The target is a TfoX N-terminal domain-containing protein from Acidobacteriota.

Target sequence: MKQKRSSPPKLPATSEQMKAWSAALAGEAGGWPQIKTRGFFGFTALYRNDRIFALLPRTRGMETANSLAFKLESAAASVRRRLEKDARIGSTQMQNARWFTFELSSDGDLHDALGWLSMAYEAAGKTTKSS

Starting nanobody, numbered sequentially along the chain: QVQLQESGGGLVQAGGSLRLSCAKSGRTYGILADGWFRQAPGKEREFVAAISWFGGSTNYADSVKGRFTILRDKGMNTAYLQMNSLEPEDTAVYYCAAYGEKSLDLDVPDFWGQGTQVTVSS

This is the structural model for those sequences.
């Protein structure tokens, strides 16, 4: 269900379905080595050691109610092509575009969402000392 | 590193409105949210409002809900605090703040501005 409102302040909320998807994804990622989680602005933030790599809606949504965010600091050309061709992938409003969003529409999107989270997790391990 | 500069402070009558701005310059990569804090004379600095760069998710202190609105421009170079229905108790130095990727606490932003005075007269 889309949560577009005409009221002056826009206070996005996440859907009940996205809460369930976020919990499922966090549960799967929780088994990965060196995972830590923390709340951040109504999201669950996932860290590998001290490096954040994902934000999953918990009580607040992103630009849509059903999007998660993940971080890829650099990407090979093949990965860039995948990011560009997937209509579910968007860029955040971040200036350096290291963060991407993935919008889920059905349970079938969970596998691909987890794949992007796994890629972000791997990337976080490669740059443990760059601040 | 990032530098934060507030503007828009001043003297305003009770019931009035004021809009603060926080311009960011320098390195802004890695910043995930903007915030505003304030410190009244003789009091501790307190959280006022914050806005995430992901979909504009916001948090407000209870004392300002419904009266203050935090905003940011689409380029994410400037955050704003729109303050309506101002009361003398809102008199304080207002600080803009920024939260980086390592910030784990809404009360502990990573970067601070120098502050701008807001005075609300009766």
């Amino acid at each position: 269900m889309k949560q577009k409102r005409s009221s002056p302040p826009k206070l996005p909320a996440t859907s009940e379905q996205m809460k369930a998807w976020s919990a499922a994804l966090a549960g799967e990622a929780g088994g990965w080595p060196q995972i830590k989680t923390r709340g951040f602005f109504g999201f669950t933030a996932l860290y590998r050691n001290d490096r954040i790599f994902a934000l999953l809606p918990r009580t607040r949504g992103m630009e849509t109610a059903n999007s998660l965010a993940f971080k890829l600091e650099s990407a090979a050309a093949s990965v860039r092509r995948r990011l560009e061709k997937d209509a579910r992938i968007g860029s955040t409003q971040m200036q350096n575009a290291r963060w991407f969003t993935f919008e889920l529409s059905s349970d079938g999107d969970l596998h691909d969402a987890l794949g992007w989270l796994s890629m972000a997790y791997e990337a976080a391990g490669k740059t443990t000392k760059s601040s | 590193q990032v530098q934060l500069q507030e503007s828009g402070g001043g003297l305003v009558q009770a019931g009035g409105s004021l809009r603060l701005s926080c311009a960011k310059s320098g390195r802004t990569y890695g910043i995930l949210a903007d915030g505003w804090f304030r410190q009244a004379p003789g009091k501790e600095r307190e959280f006022v409002a914050a806005i995430s760069w992901f979909g504009g998710s916001t948090n407000y202190a209870d004392s300002v809900k419904g009266r203050f609105t935090i905003l940011r421009d689409k380029g994410m170079n400037t955050a704003y605090l729109q303050m309506n229905s101002l009361e003398p108790e809102d008199t304080a130095v207002y600080y803009c703040a920024a939260y980086g990727e390592k910030s784990l606490d809404l009360d502990v932003p990573d970067f601070w501005g120098q502050g701008t005075q807001v005075t609300v007269s009766s």

All structures and effects on binding described here come from computational prediction rather than measurement.

The first step, F54I in the binder's CDR2, is predicted to weaken binding. In the parent, F54 lies against target L55, A69, M94 and W99. The variant cannot be placed reliably, but the smaller, branched isoleucine may cover this hydrophobic patch less well in this setting.

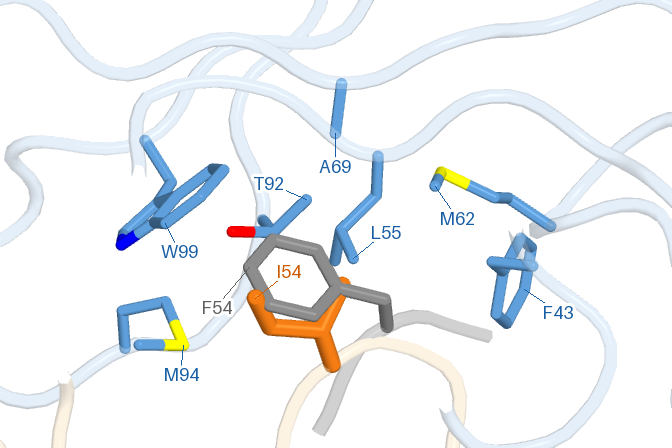
F54I near target L55, A69, M94 and W99, with the old side chain gray, the new one orange and target residues blue. The close-ups each come from a single predicted structure, whose polar contacts are dashed; the text counts only contacts that most of the models share.

Pairing F54I with S57T, also in CDR2, again lowers predicted affinity. The parent's S57 hydrogen-bonds to the backbone of target F41. Threonine keeps a hydroxyl, but it does not rescue F54I here, and the pose remains uncertain.

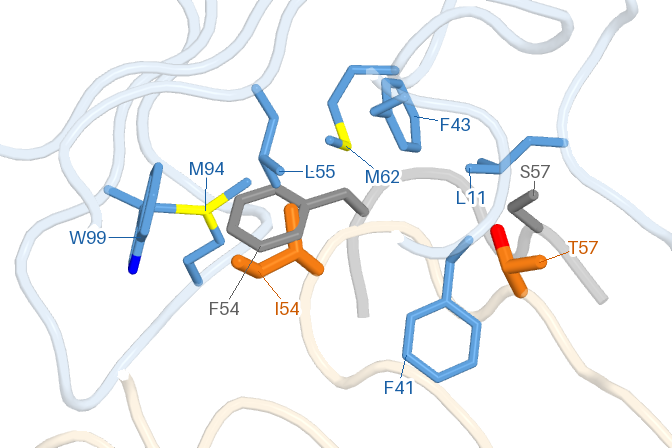
F54I and S57T with target F41, F43, L55 and W99.

With S52L in CDR2 and S103R in CDR3, predicted affinity rises. Serine 52 reaches only target F41, whereas leucine meets F40, F41 and F43, a natural match of aliphatic and aromatic surfaces. Serine 103 only grazes target Y47, while R103 makes a backbone hydrogen bond with target R38. The binder shifts, and its F54 leaves target M94. Either substitution could supply the gain, and both pass into the new parent.

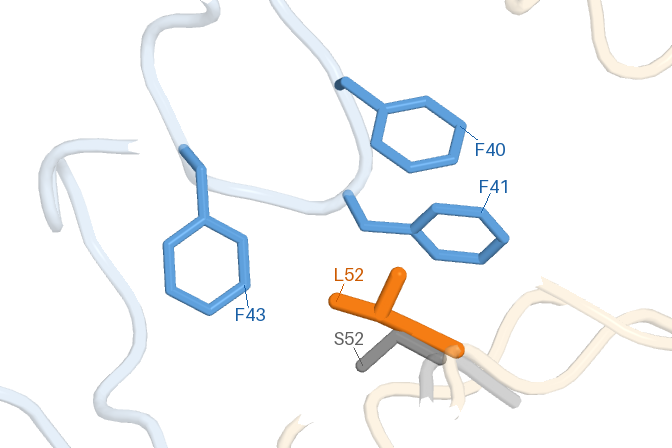
S52L beside target F40, F41 and F43.

L52P with E101L in CDR3 is predicted to weaken binding severely. The binder's E101 normally forms a salt bridge with target K71, hydrogen-bonds to W99 and, through backbone, to Y47, and rests on I52. Leucine cannot replace the carboxylate, and proline may distort CDR2. With no dependable pose, both explanations remain inferences.

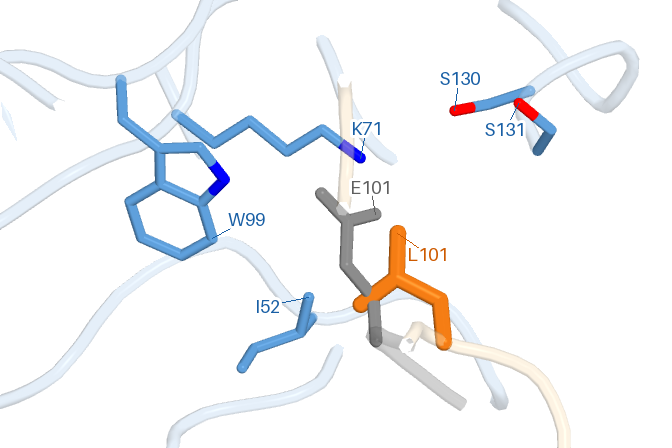
E101L, overlaid on the parent's pose, with target I52, K71 and W99.

The next step combines F54E and T58V in CDR2 with L104D and L106I in CDR3, and predicted affinity falls sharply. In the parent, F54 contacts target L55, M62 and W99, L104 contacts F40 and Y47, and L106 lies on F41, which T58 just brushes. No reliable complex emerges. Putting carboxylates at two hydrophobic contacts is a plausible cause, though neither is tested alone.

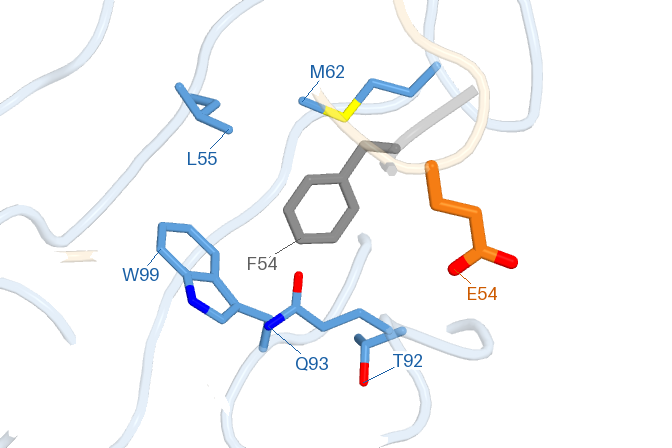
F54E, overlaid on the parent's pose, with target L55, M62 and W99.

Y29F and G30S in CDR1, together with the reversion L52S and with R103N, are predicted to weaken binding. As the pose moves, binder residues 29 and 30 turn from target N96 and S131 toward R98. Serine 52 retains only target F41, and N103 lacks the backbone hydrogen bond to R38. Binder W53 also loses target Q95, and E101 no longer packs against K71. Both positions changed in the earlier gain thus give up contacts.

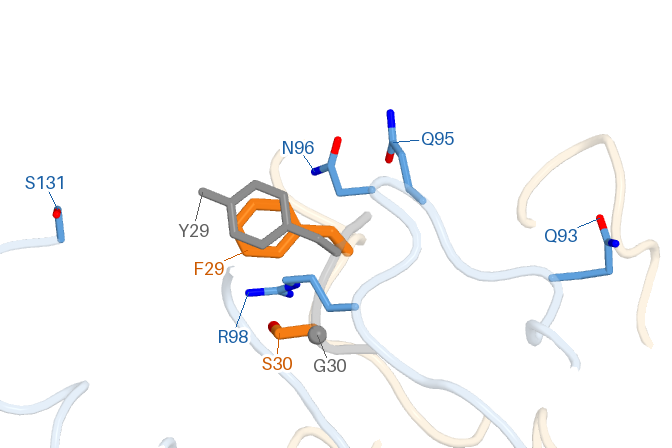
Y29F and G30S near target N96, R98 and S131.

Introducing T28Q and G30Q in CDR1 with F54Y and S57E in CDR2 brings a large fall in predicted affinity. The parent has T28 against target Q95, G30 close to N96, F54 on the hydrophobic patch and S57 bonded to the F41 backbone. The variant's placement is uncertain. An added hydroxyl at 54 or a longer, charged side chain at 57 may fit poorly, but the CDR1 substitutions could also contribute.

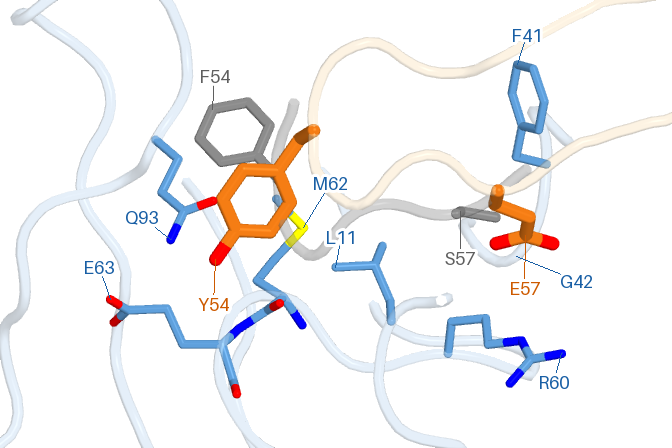
F54Y and S57E near target F41, R60, M62 and E63.

G56H in CDR2 and L106Y in CDR3 leave predicted affinity essentially unchanged. Glycine 56 lies at the edge of target P9 and L11, and histidine finds no lasting partner. Tyrosine 106 covers target F41 as leucine did. In the shifted pose, binder Y99 takes up a contact with F41 while A33 loses one, apparently an even exchange. The parent is kept.

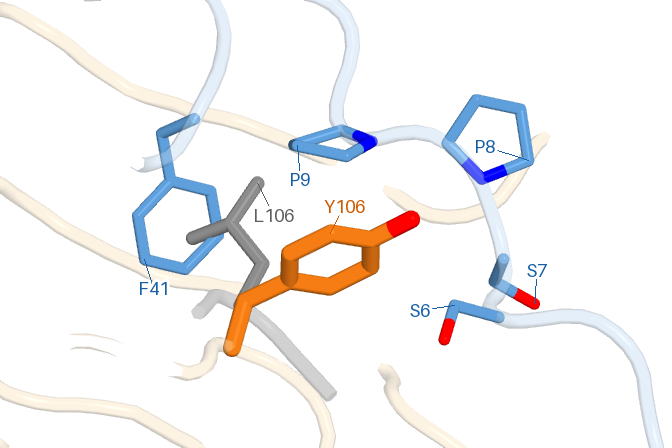
L106Y with target P8, P9 and F41, the old binder overlaid on the new pose.

Y29S, G30S and I31T in CDR1, combined with L52S, make little difference to predicted binding. Serine 29 stays against target N96 and adds a backbone hydrogen bond with R98, which S30 skims, while residue 31 has no stable contact before or after. Serine 52 again gives up target F40 and F43, and the W53 and E101 packing contacts are again lost. So L52 is dispensable in this combination, perhaps because the new bond compensates or because R103 remains. None of these substitutions is carried forward.

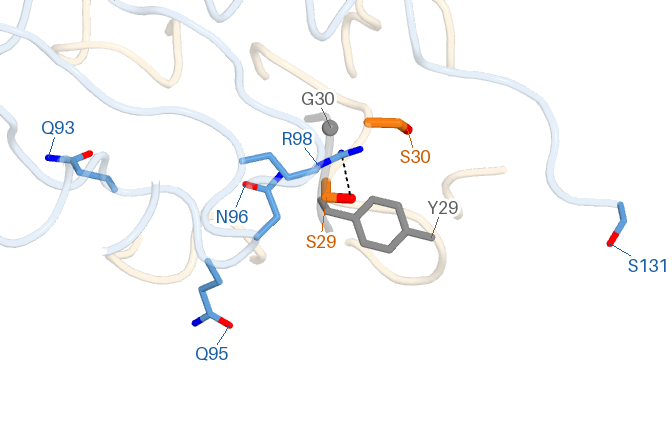
Y29S and G30S near target N96, R98 and S131.

Predicted affinity falls when L32I in CDR1 accompanies L52W, S57I and T58P in CDR2. The parent's L32 rests on target W99, L52 on the three phenylalanines and T58 lightly on F41, with S57 bonded to the F41 backbone. Tryptophan may be too bulky, isoleucine 57 has no hydroxyl, and proline restricts the chain, but without a trustworthy pose these cannot be told apart.

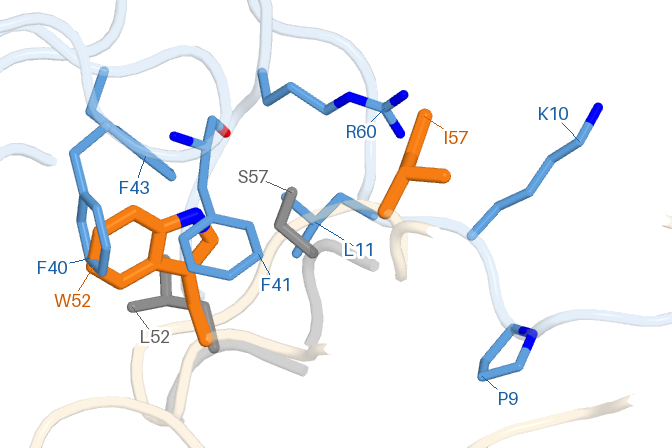
L52W and S57I, overlaid on the parent's pose, with target F40, F41, F43 and R60.

Y29D and G30S, together with F54I and S57T, are predicted to strengthen binding. D29 exchanges the tyrosine's contacts with target N96 and S131 for a backbone hydrogen bond with R98, and S30 sits nearby. I54 keeps only target W99, but T57 now packs against F41, F43 and R60 and hydrogen-bonds to the G61 backbone, suiting a side chain with both methyl and hydroxyl groups. The binder resettles, pairing its G55 backbone with that of target E63 and forming a salt bridge from E101 to R98, although W53 loses Q95 and E101 its packing on K71.

The same F54I and S57T pair lowered predicted affinity in the starting design, so its effect seems to depend on the CDR1 substitutions, on L52 and R103, or on both. All four substitutions enter the new parent.

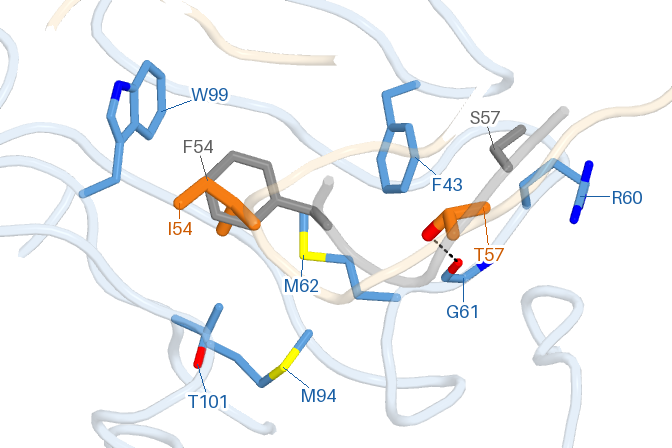
F54I and S57T with target F43, R60, G61 and W99.

L32I with G55K, T58D and N59L in CDR2 is predicted to weaken binding greatly. K55 lacks the glycine's backbone bond to target E63, D58 lacks the threonine's to R60, and L59 only brushes F41, where asparagine packed. Residue 32 leaves target W99. In the altered pose, binder T57 also loses F41, R60 and its bond to G61, and L52 regaining F40 is small compensation. Glycine may permit a close backbone approach that lysine hinders.

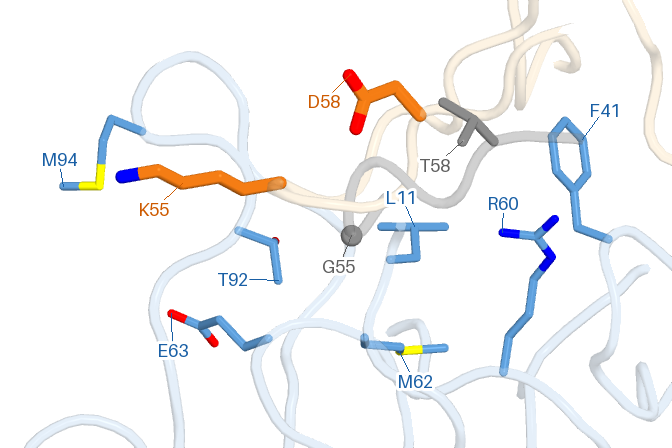
G55K and T58D near target R60, E63 and T92.

Y99V in CDR3 has no appreciable effect on predicted affinity. Valine contacts target F40 just as tyrosine does, and binder L52 picks up F40 too. A ring seems unnecessary here, and the parent stays as it is.

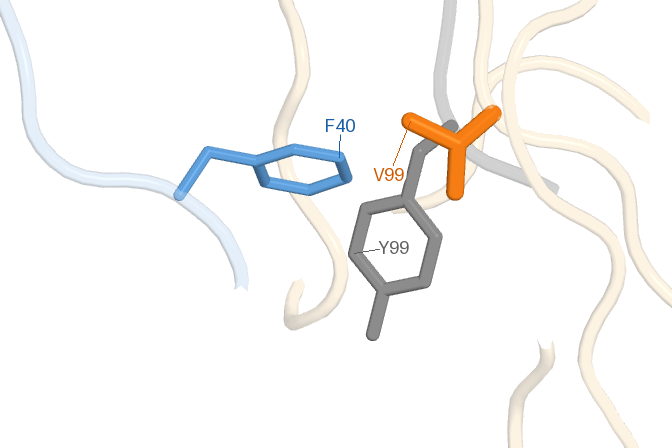
Y99V beside target F40.

After A50Y in CDR2 and R103E in CDR3, predicted affinity drops steeply. Alanine 50 sits against target F41, whereas tyrosine lies on P8 and P9 and hydrogen-bonds to the P9 backbone. E103 loses the bond to target R38 and merely skirts G39 through F41. The binder is displaced: L32 gains target F40, but G55 parts from E63 and T57 from F41 and F43. The larger ring may push CDR2 away, though the charge reversal could matter as well.

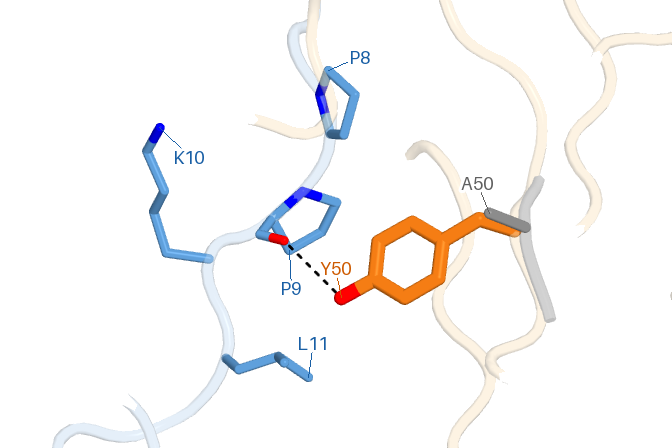
A50Y with target P8 through L11, the old binder overlaid on the new pose.

D34T in CDR1 is predicted to strengthen binding. Neither residue makes a persistent contact with the target, so direct interactions do not explain the gain. Elsewhere, binder D29 forms a salt bridge with target R98, and I54 extends onto target A69 and T101. Removing the charge may help the neighboring loops settle, and the substitution is kept.

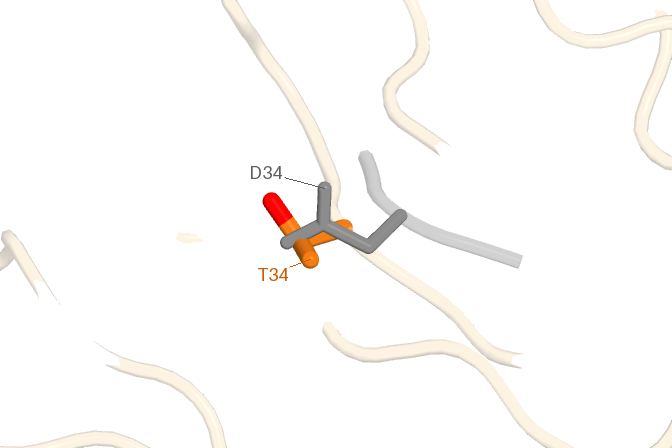
D34T, with no target residue close enough to be drawn.

This gives the best design of the run, carrying Y29D, G30S, D34T, S52L, F54I, S57T and S103R. Its interface is modelled with confidence, and its predicted binding is far stronger than the starting nanobody's.

Final sequence: QVQLQESGGGLVQAGGSLRLSCAKSGRTDSILATGWFRQAPGKEREFVAAILWIGGTTNYADSVKGRFTILRDKGMNTAYLQMNSLEPEDTAVYYCAAYGEKRLDLDVPDFWGQGTQVTVSS

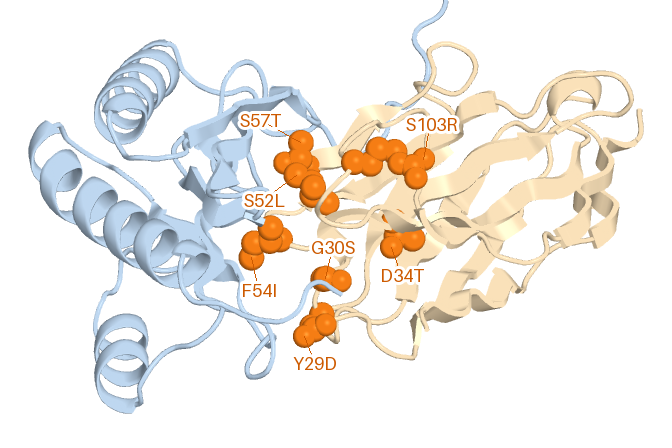
The final complex, with the target pale blue, the binder pale orange and side chains that differ from the start as orange spheres.

The predictions favor a binder that surrounds target F40, F41 and F43 with nonpolar surface: a small alanine at 50, leucine at 52, threonine at 57 and hydrophobic residues at 99, 104 and 106, with some latitude at 99 and 106. Binder L32 and a hydrophobic residue at 54 cover target W99, and whether isoleucine serves at 54 depends on the surrounding sequence. Around this core, the favored design places acidic D29 and E101 against target R98 and K71, keeps G55, T57, T58 and R103 for hydrogen bonds involving backbone at target E63, G61, R60 and R38, and has threonine rather than aspartate at 34.

The predictions disfavor designs with charges at the hydrophobic contacts, bulky rings at 50 or 52, prolines in CDR2, lysine at 55, or replacements for E101 or R103. Those cautions come from combined substitutions, so each is less certain on its own.